Researcher: Which surface of the nitrogen fixation protein NifZ from Corallincola does this minibinder cover?

The target sequence is: MLNSKFEVGGKVRLIRNVRDDGSYIGKPTIIDGEEMRRGKLLVRRGEVGYVRHVGMFLQDQVIYQVHFLDIDKTIGCRENELIDGDALWQDNLFEYGDNVQLGLSLSRDGEVFANKGDPVSVLGVYRQQDQPTEYRVQWQDQELLLPEKALIAVSC

The starting binder is: MELEEVAKKLGISEEELEIILSYIAKYYKEKGESPEQIKLIIKNLKKSIKKGSYAPLLRVFFTDDIKDEEGKKALKILKKRIVFIFN

Structure prediction before any mutation:
């Protein structure tokens, strides 16, 4: 009945930063007009672990209890947070939900339409074998697909 | 009522849900979170469950072995809603 992607004892790799409030992003959440502080990072993306238990929660979602060796912690993980531990992995500088900025100006048909330093929000991260990491971002009212080198962290 | 709706989503009673939420509050208190922050965490958790997102529960209950008796009681309630796969 249960059709899990990973088995007990299987080697897996985390592909999202996992925080203690269940979020992936490191930004505050607004609840009823009040700011909830961001959750603390439990495990950084890219960490390797081994599956201790597999279960089906509410007959709906496959869940895993994963032991991450380097930090010696066991973390509850969802199936879409994991990949095969031997699969090709290229770490990404930014993740879904990050607020970052353009690291260079962008032009279209010789006309600059967006400037270095303009704020953007990461909407998606795309990894392809042997290709640079790409980001779908929100810039003003548009979505852009940009290589990683086109983005820089927001300095404070 | 919000509590009743969340309990129904999880397939447990409101009394069982209160046991779970009580432990979650204790968990974050022991991690040093303020009472104000804990209230917000619990509100966010309830909203997430209503949307079918259970990740916050996984982080509290499927993370490290639970030694606390209150936590064991809460975990037992959640385990009724989990079908485990064995080797």
């Amino acid at each position: 009945m249960l059709n899990s992607k990973f088995e007990v004892g299987g080697k897996v790799r985390l592909i999202r930063n996992v925080r203690d409030d269940g979020s992936y992003i490191g930004k505050p959440t607004i609840i009823d007009g009040e700011e909830m502080r961001r959750g603390k990072l439990l495990v950084r993306r890219g960490e390797v672990g081994y599956v201790r238990h597999v279960g089906m929660f509410l007959q709906d979602q496959v869940i895993y209890q994963v032991h991450f060796l380097d930090i010696d912690k066991t973390i509850g993980c969802r199936e879409n947070e994991l990949i095969d531990g031997d699969a090709l992995w290229q770490d990404n500088l930014f993740e879904y939900g990050d607020n970052v900025q353009l690291g260079l100006s962008l032009s279209r048909d010789g006309e600059v339409f967006a400037n270095k330093g303009d704020p953007v929000s990461v909407l998606g991260v795309y990894r392809q074998q042997d290709q640079p990491t790409e980001y779908r971002v929100q810039w003003q009212d548009q979505e852009l697909l940009l290589p990683e080198k086109a983005l820089i962290a927001v300095s404070c | 009522m919000e509590l009743e709706e969340v309990a129904k989503k999880l397939g447990i009673s409101e009394e069982e849900l209160e046991i779970i939420l009580s432990y979650i509050a204790k968990y974050y208190k022991e991690k040093g979170e303020s009472p104000e922050q804990i209230k917000l965490i619990i509100k966010n958790l309830k909203k997430s469950i209503k949307k079918g997102s259970y990740a916050p529960l996984l982080r509290v209950f499927f993370t490290d072995d639970i030694k606390d008796e209150e936590g064991k009681k809460a975990l037992k309630i959640l385990k009724k809603r989990i079908v485990f796969i064995f080797n």

Modeller: It covers target strands bearing Val54, Met56, Phe57, Ile63 and Gly76, the loop around Asp20, and a stretch from Ile31 to Arg37. The structures and outcomes here come from computation, with no affinity measured. Each candidate carries substitutions in the binder and is compared with the current lead, initially the starting design.

Researcher: Take p.Tyr28Gly with p.Phe62Met. Tyr28 rests against target Asp20 and hydrogen-bonds to its backbone, while Phe62 contacts target Ile63 and pairs backbones with Gly76. Would dropping this candidate mean missing a better binder?

Modeller: No, drop it; predicted binding declines sharply. Met62 keeps those contacts and reaches target Gln65, but Gly28 has no lasting contact. Losing the tyrosine's ring and hydroxyl is the likelier cause, especially as glycine also tends to weaken helices.

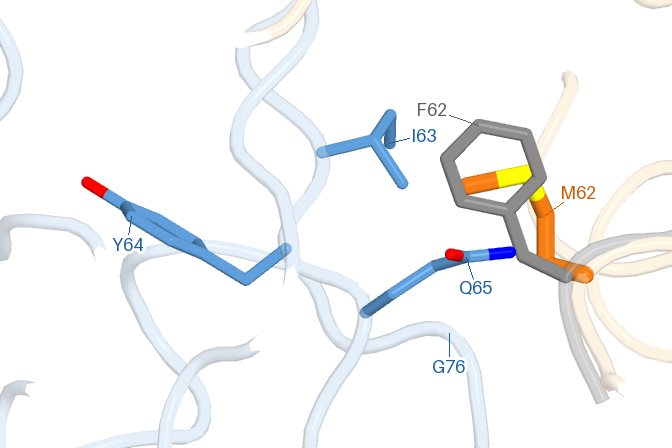
Binder p.Phe62Met near target Ile63, Gln65 and Gly76, with the old side chain gray, the new one orange and target residues blue. Each close-up shows one of several predicted models, with close polar atoms joined by dashes; the text goes by what most predictions agree on, which may be fewer bonds.

Researcher: Next are p.Leu10Val and p.Arg59Tyr. Leu10 meets target Phe57. Arg59 lies against target Val18, Asp20 and Leu42, hydrogen-bonds to the Gly76 backbone and forms a salt bridge with Glu81. Would you expect the pair to destabilise the complex?

Modeller: Yes, it is likely destabilised. Val10 only grazes target Leu58. Tyr59 retains Val18 and hydrogen-bonds to Glu81, but a neutral ring cannot form the salt bridge. Either loss could matter.

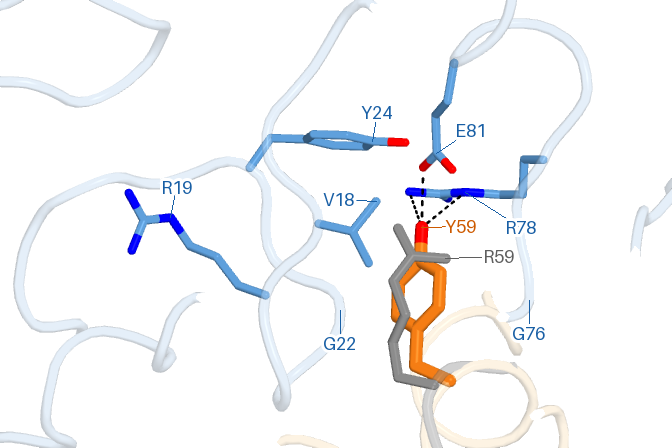
Binder p.Arg59Tyr near target Val18, Gly22, Gly76 and Glu81.

Researcher: What about p.Leu10Ile with p.Gln37Leu? Leu10 contacts target Phe57, and Gln37 leans on target Arg37, hydrogen-bonding to its backbone. Is the effect on affinity positive, negative or null?

Modeller: Strongly negative, as predicted. No reliable binding arrangement emerges, so the contacts cannot explain it. Leucine lacks glutamine's hydrogen-bonding amide, which might contribute.

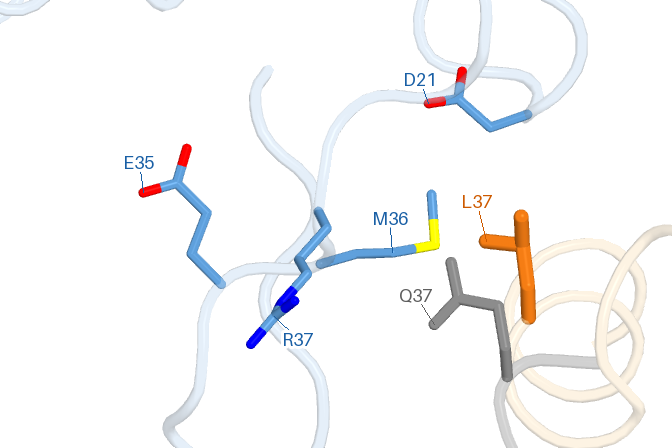
Binder p.Gln37Leu near target Glu35, Met36 and Arg37.

Researcher: Consider p.Lys43Arg and p.Leu57Thr. Lys43 contacts target Ile31 and forms a salt bridge with Asp32; Leu57 brushes target Phe57. Is this a worse binder than the current lead?

Modeller: Yes, it is predicted to bind worse. Arg43 preserves the lysine's contacts, while Thr57 just skims target Gly22, and neighbouring binder Leu58 loses target Ile63. Threonine, less hydrophobic and less suited to helices, may unsettle this segment.

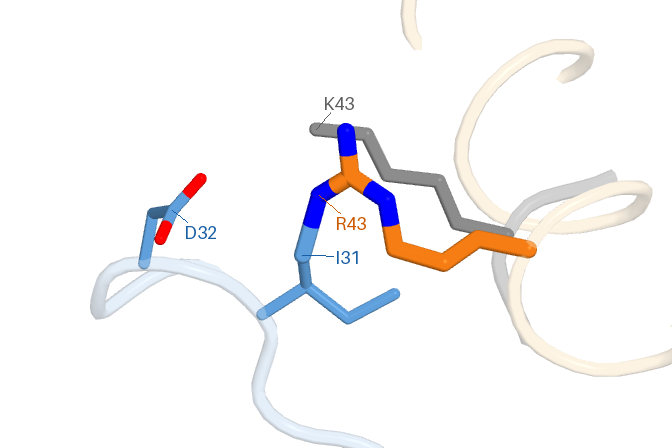
Binder p.Lys43Arg beside target Ile31 and Asp32.

Researcher: Now p.Leu10Val comes with p.Arg59Trp, again changing the residues that meet target Phe57 and Glu81. Would I miss a better binder by leaving it out?

Modeller: No, modelled binding declines. Val10 again only grazes target Leu58. Trp59 contacts target Asp20 and Leu42 but loses the bonds to Gly76 and Glu81. Bulk seems a poor replacement for arginine's charge and hydrogen bonds, though both aromatic candidates share Val10, which could also be responsible.

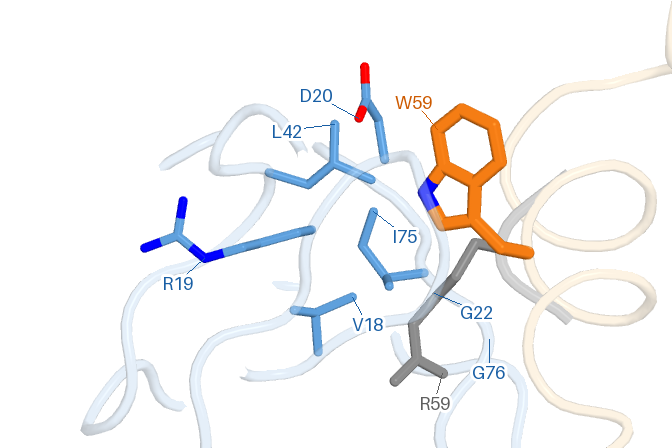
Binder p.Arg59Trp near target Asp20, Leu42 and Gly76.

Researcher: Then there is p.Ser53Ile with p.Arg59Glu. Ser53 lightly touches target Arg78, and Arg59 pairs with target Glu81. Should these destabilise the complex?

Modeller: Yes, it is likely much less stable. The prediction gives no trustworthy placement. Putting a negative charge near target Asp20 and Glu81 plausibly causes repulsion, although Ile53 may contribute.

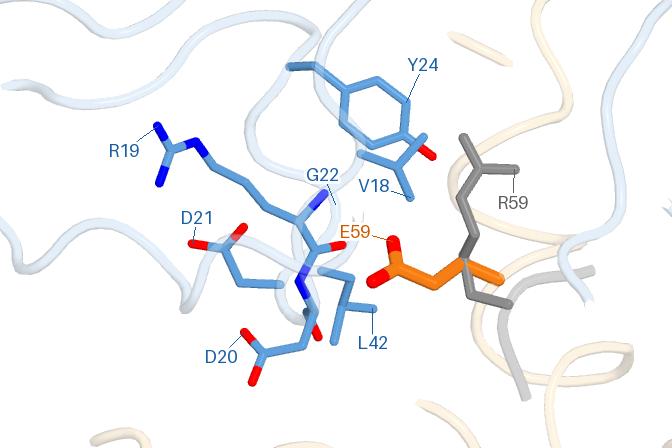
Binder p.Arg59Glu near target Val18, Asp20 and Leu42.

Researcher: How about p.Leu40Val with p.Ile85Tyr? Leu40 contacts target Glu34 and Met36. Ile85 sits against target Leu2 and Val54, pairing backbones with the latter. Which way does affinity move, if at all?

Modeller: The predicted effect is negative. The binder shifts, and Val40 trades target Glu34 for Thr29 and Ile31. Tyr85 keeps Leu2 and the backbone pairing but loses its packing with Val54. Both size changes may disturb the fit.

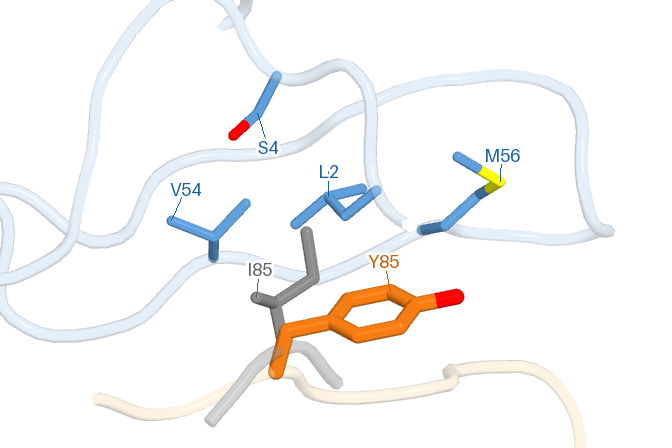
Binder p.Ile85Tyr near target Leu2, Val54 and Met56.

Researcher: Another candidate combines p.Ser53Lys and p.Ile85Leu, at the positions touching target Arg78 and the Leu2 and Val54 patch. Does it bind worse than the current lead?

Modeller: Yes, according to the prediction. Leu85 keeps the isoleucine's contacts, and Lys53 makes no persistent ones. Nearby, binder Pro56 loses target Asp21. A positive charge near Arg78 might be unwelcome, but the contacts give no clear explanation.

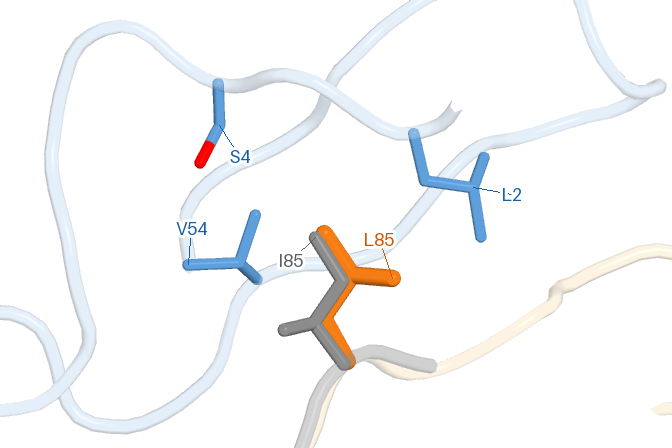
Binder p.Ile85Leu near target Leu2, Ser4 and Val54.

Researcher: Next come p.Lys31Tyr, p.Gln37Asp and p.Phe84Ala. Lys31 hydrogen-bonds through its backbone to target Lys40, Gln37 bonds to the target Arg37 backbone, and Phe84 brushes target Leu2, Val54 and Gly55. Would discarding this one cost me a better binder?

Modeller: No, expected binding falls steeply. The model finds no dependable arrangement, leaving the cause open. Aspartate is shorter than glutamine and, when charged, cannot donate a hydrogen bond to a backbone carbonyl, so it is one suspect.

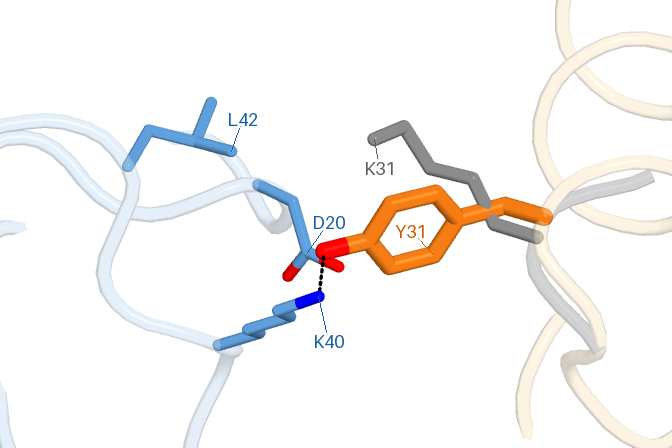
Binder p.Lys31Tyr near target Asp20, Lys40 and Leu42.

Researcher: Take p.Asn44His, p.Phe84Tyr and p.Ile85Val. Asn44 contacts target Ile31 and Met36, Phe84 skims the target around Gly55, and Ile85 pairs with target Val54. Would you expect a less stable complex?

Modeller: No, it is likely stabilised, and this becomes the current lead. His44 keeps both contacts. The binder's terminal strand slides by one residue: Ile82 now pairs backbones with target Leu58, Tyr84 pairs with target Met56, and Val85 rests against target His53. The new strand alignment or histidine's broader ring may help, but the three substitutions cannot be separated.

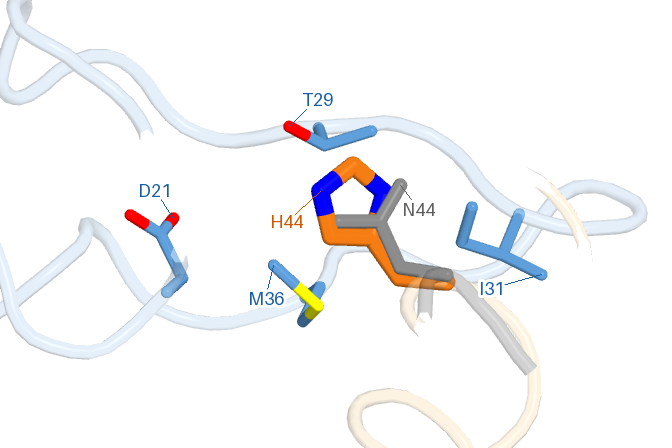
Binder p.Asn44His near target Asp21, Ile31 and Met36.

Researcher: On that lead, consider p.Lys47Leu and p.Phe86Lys. Lys47 forms a salt bridge with target Asp32. Phe86 covers target Leu2 and Val54 through Met56, pairing backbones with Val54. Is the affinity effect positive, negative or null?

Modeller: Negative, in the model. Leu47 merely brushes target Ile31, and Lys86 has no stable contact. Removing a charge from an acidic partner and adding one at a hydrophobic patch probably both hurt.

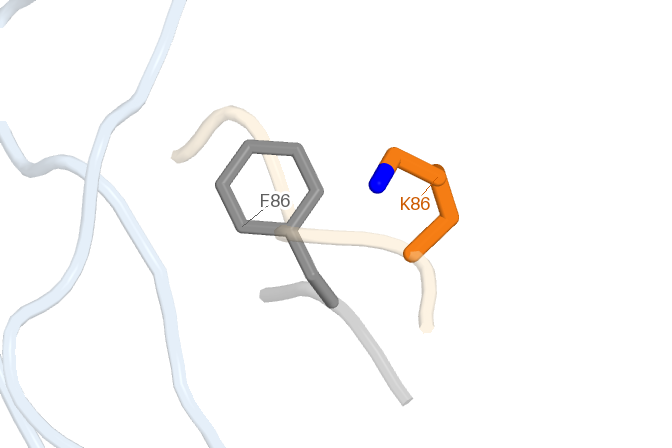
Binder p.Phe86Lys, with the old binder overlaid on the new pose and no target residue close enough to draw.

Researcher: What about p.Gly52Asn with p.Leu58Tyr? Gly52 grazes target Gln61, and Leu58 contacts target Ile63 and Gly76. Is the result a worse binder than the current lead?

Modeller: No, it is predicted to bind better, and both substitutions carry forward. Asn52 hydrogen-bonds through its backbone to Gln61. Tyr58 keeps leucine's contacts, adds target Phe57 and Arg78, and also hydrogen-bonds to Gln61. A large ring with a polar tip seems to suit this partly hydrophobic site, though Asn52 may share the credit.

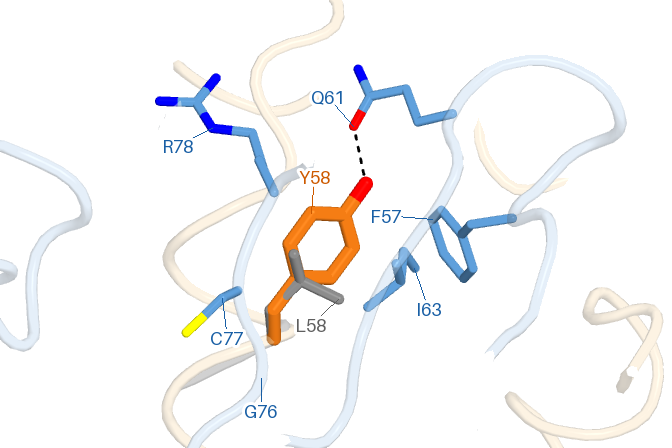
Binder p.Leu58Tyr among target Phe57, Gln61, Ile63, Gly76 and Arg78.

Researcher: Now p.Lys9Ile, p.Ala55Glu and p.Leu78Val. Lys9 is in faint contact with target Leu58, as is Ala55 with target Gly22 and Arg78, while Leu78 rests on target Phe57. If I drop this candidate, do I miss a better binder?

Modeller: No, predicted binding declines. Ile9 remains marginal. Glu55 gains a salt bridge with target Arg78 but sits close to target Glu81, and the shorter Val78 scarcely reaches Phe57. Repulsion and lost packing may outweigh the new bridge.

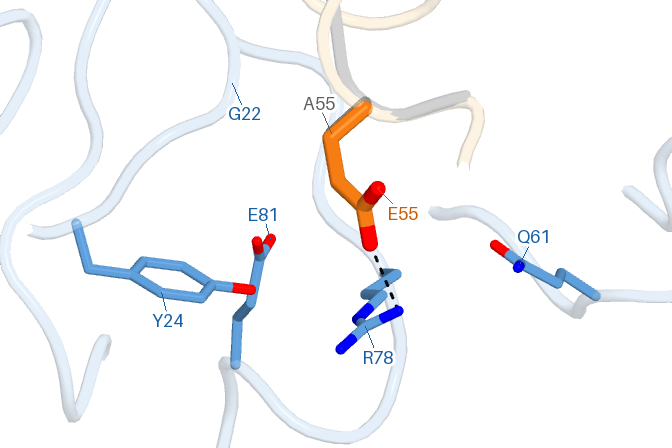
Binder p.Ala55Glu near target Gly22, Arg78 and Glu81.

Researcher: Next are p.Lys31Trp, p.Gln37His and p.Ile82Lys. Lys31 brushes target Lys40. Gln37 now contacts target Met36 and Arg37 and bonds to the Glu35 and Arg37 backbones. Ile82 meets target Phe57. Do you expect destabilisation?

Modeller: Yes, and it is likely severe. The binder shifts, with Trp31 against target Leu42, Lys73 and Ile75. His37 only skims target Asp20, and Lys82 target Gln59. Losing the glutamine's hydrogen bonds and a hydrophobic partner for Phe57 probably costs more than the tryptophan adds.

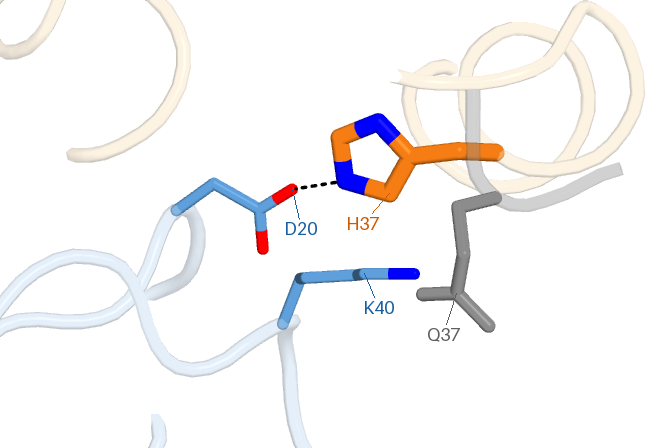
Binder p.Gln37His near target Asp20 and Lys40, with the old binder overlaid on the new pose.

Researcher: Consider p.Leu45His and p.Lys50Leu. Both lie in the binder's third helix, and neither old residue consistently touches the target. Is the effect on affinity positive, negative or null?

Modeller: The predicted effect is positive, making this the current lead. Neither new residue has a lasting target contact either. Elsewhere, binder Tyr28 gains packing with target Asp20, and binder His44 hydrogen-bonds to the target Asp21 backbone. The helix may settle differently, but direct contacts do not explain the gain.

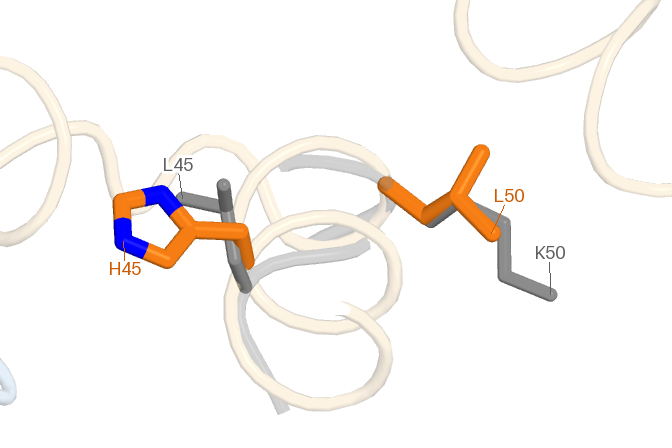
Binder p.Leu45His and p.Lys50Leu, with no target residue close enough to draw.

Researcher: Take p.Leu10Tyr with p.Ile41Thr. Leu10 contacts target Phe57, and Ile41 target Met36. Does this bind worse than the current lead?

Modeller: Yes, it is predicted to bind far worse. Tyr10 lies against target Leu58 instead, Thr41 hardly reaches Met36, and binder Tyr28 and His44 lose their packing with target Asp20 and Asp21. Weakening hydrophobic contacts at separate sites plausibly loosens the whole fit.

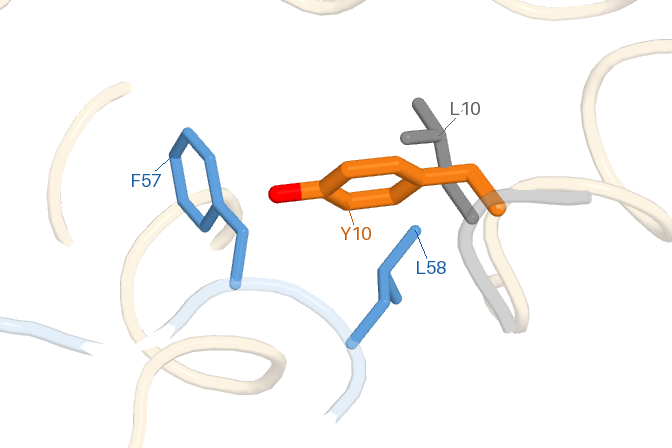
Binder p.Leu10Tyr beside target Phe57 and Leu58.

Researcher: Which design is best overall?

Modeller: The one carrying p.Asn44His, p.Leu45His, p.Lys50Leu, p.Gly52Asn, p.Leu58Tyr, p.Phe84Tyr and p.Ile85Val. It is predicted to bind far better than the start, with a confidently modelled interface. Its terminal strand is back in the starting alignment, so the earlier slide appears unnecessary.

Its sequence is: MELEEVAKKLGISEEELEIILSYIAKYYKEKGESPEQIKLIIKHHKKSILKNSYAPLYRVFFTDDIKDEEGKKALKILKKRIVYVFN

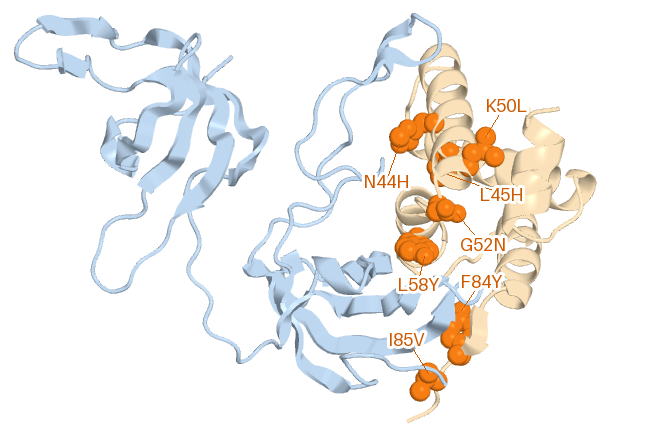
The whole final complex, with the target pale blue, the binder pale orange and side chains that differ from the start as orange spheres.

Researcher: What does this target want from a binder?

Modeller: The predictions favor hydrophobic binder side chains around target Phe57, namely Leu10, Leu78 and Ile82, with Tyr58 adding packing and a hydrogen bond to target Gln61. Binder Leu40, Ile41 and His44 cover target Met36, and the backbone at binder positions 81, 83 and 85 pairs with target Leu58, Met56 and Val54.

They also favor matched polar groups: binder Arg59 for target Glu81, Lys43 and Lys47 for target Asp32, and Tyr28 and Gln37 for the target backbone at Asp20, Glu35 and Arg37. They argue against replacing binder Leu10, Gln37 or Arg59, shrinking the hydrophobic contacts, putting lysine against hydrophobic patches, or placing acids near target Glu81. Since every candidate combines substitutions, these preferences for individual positions remain inferences.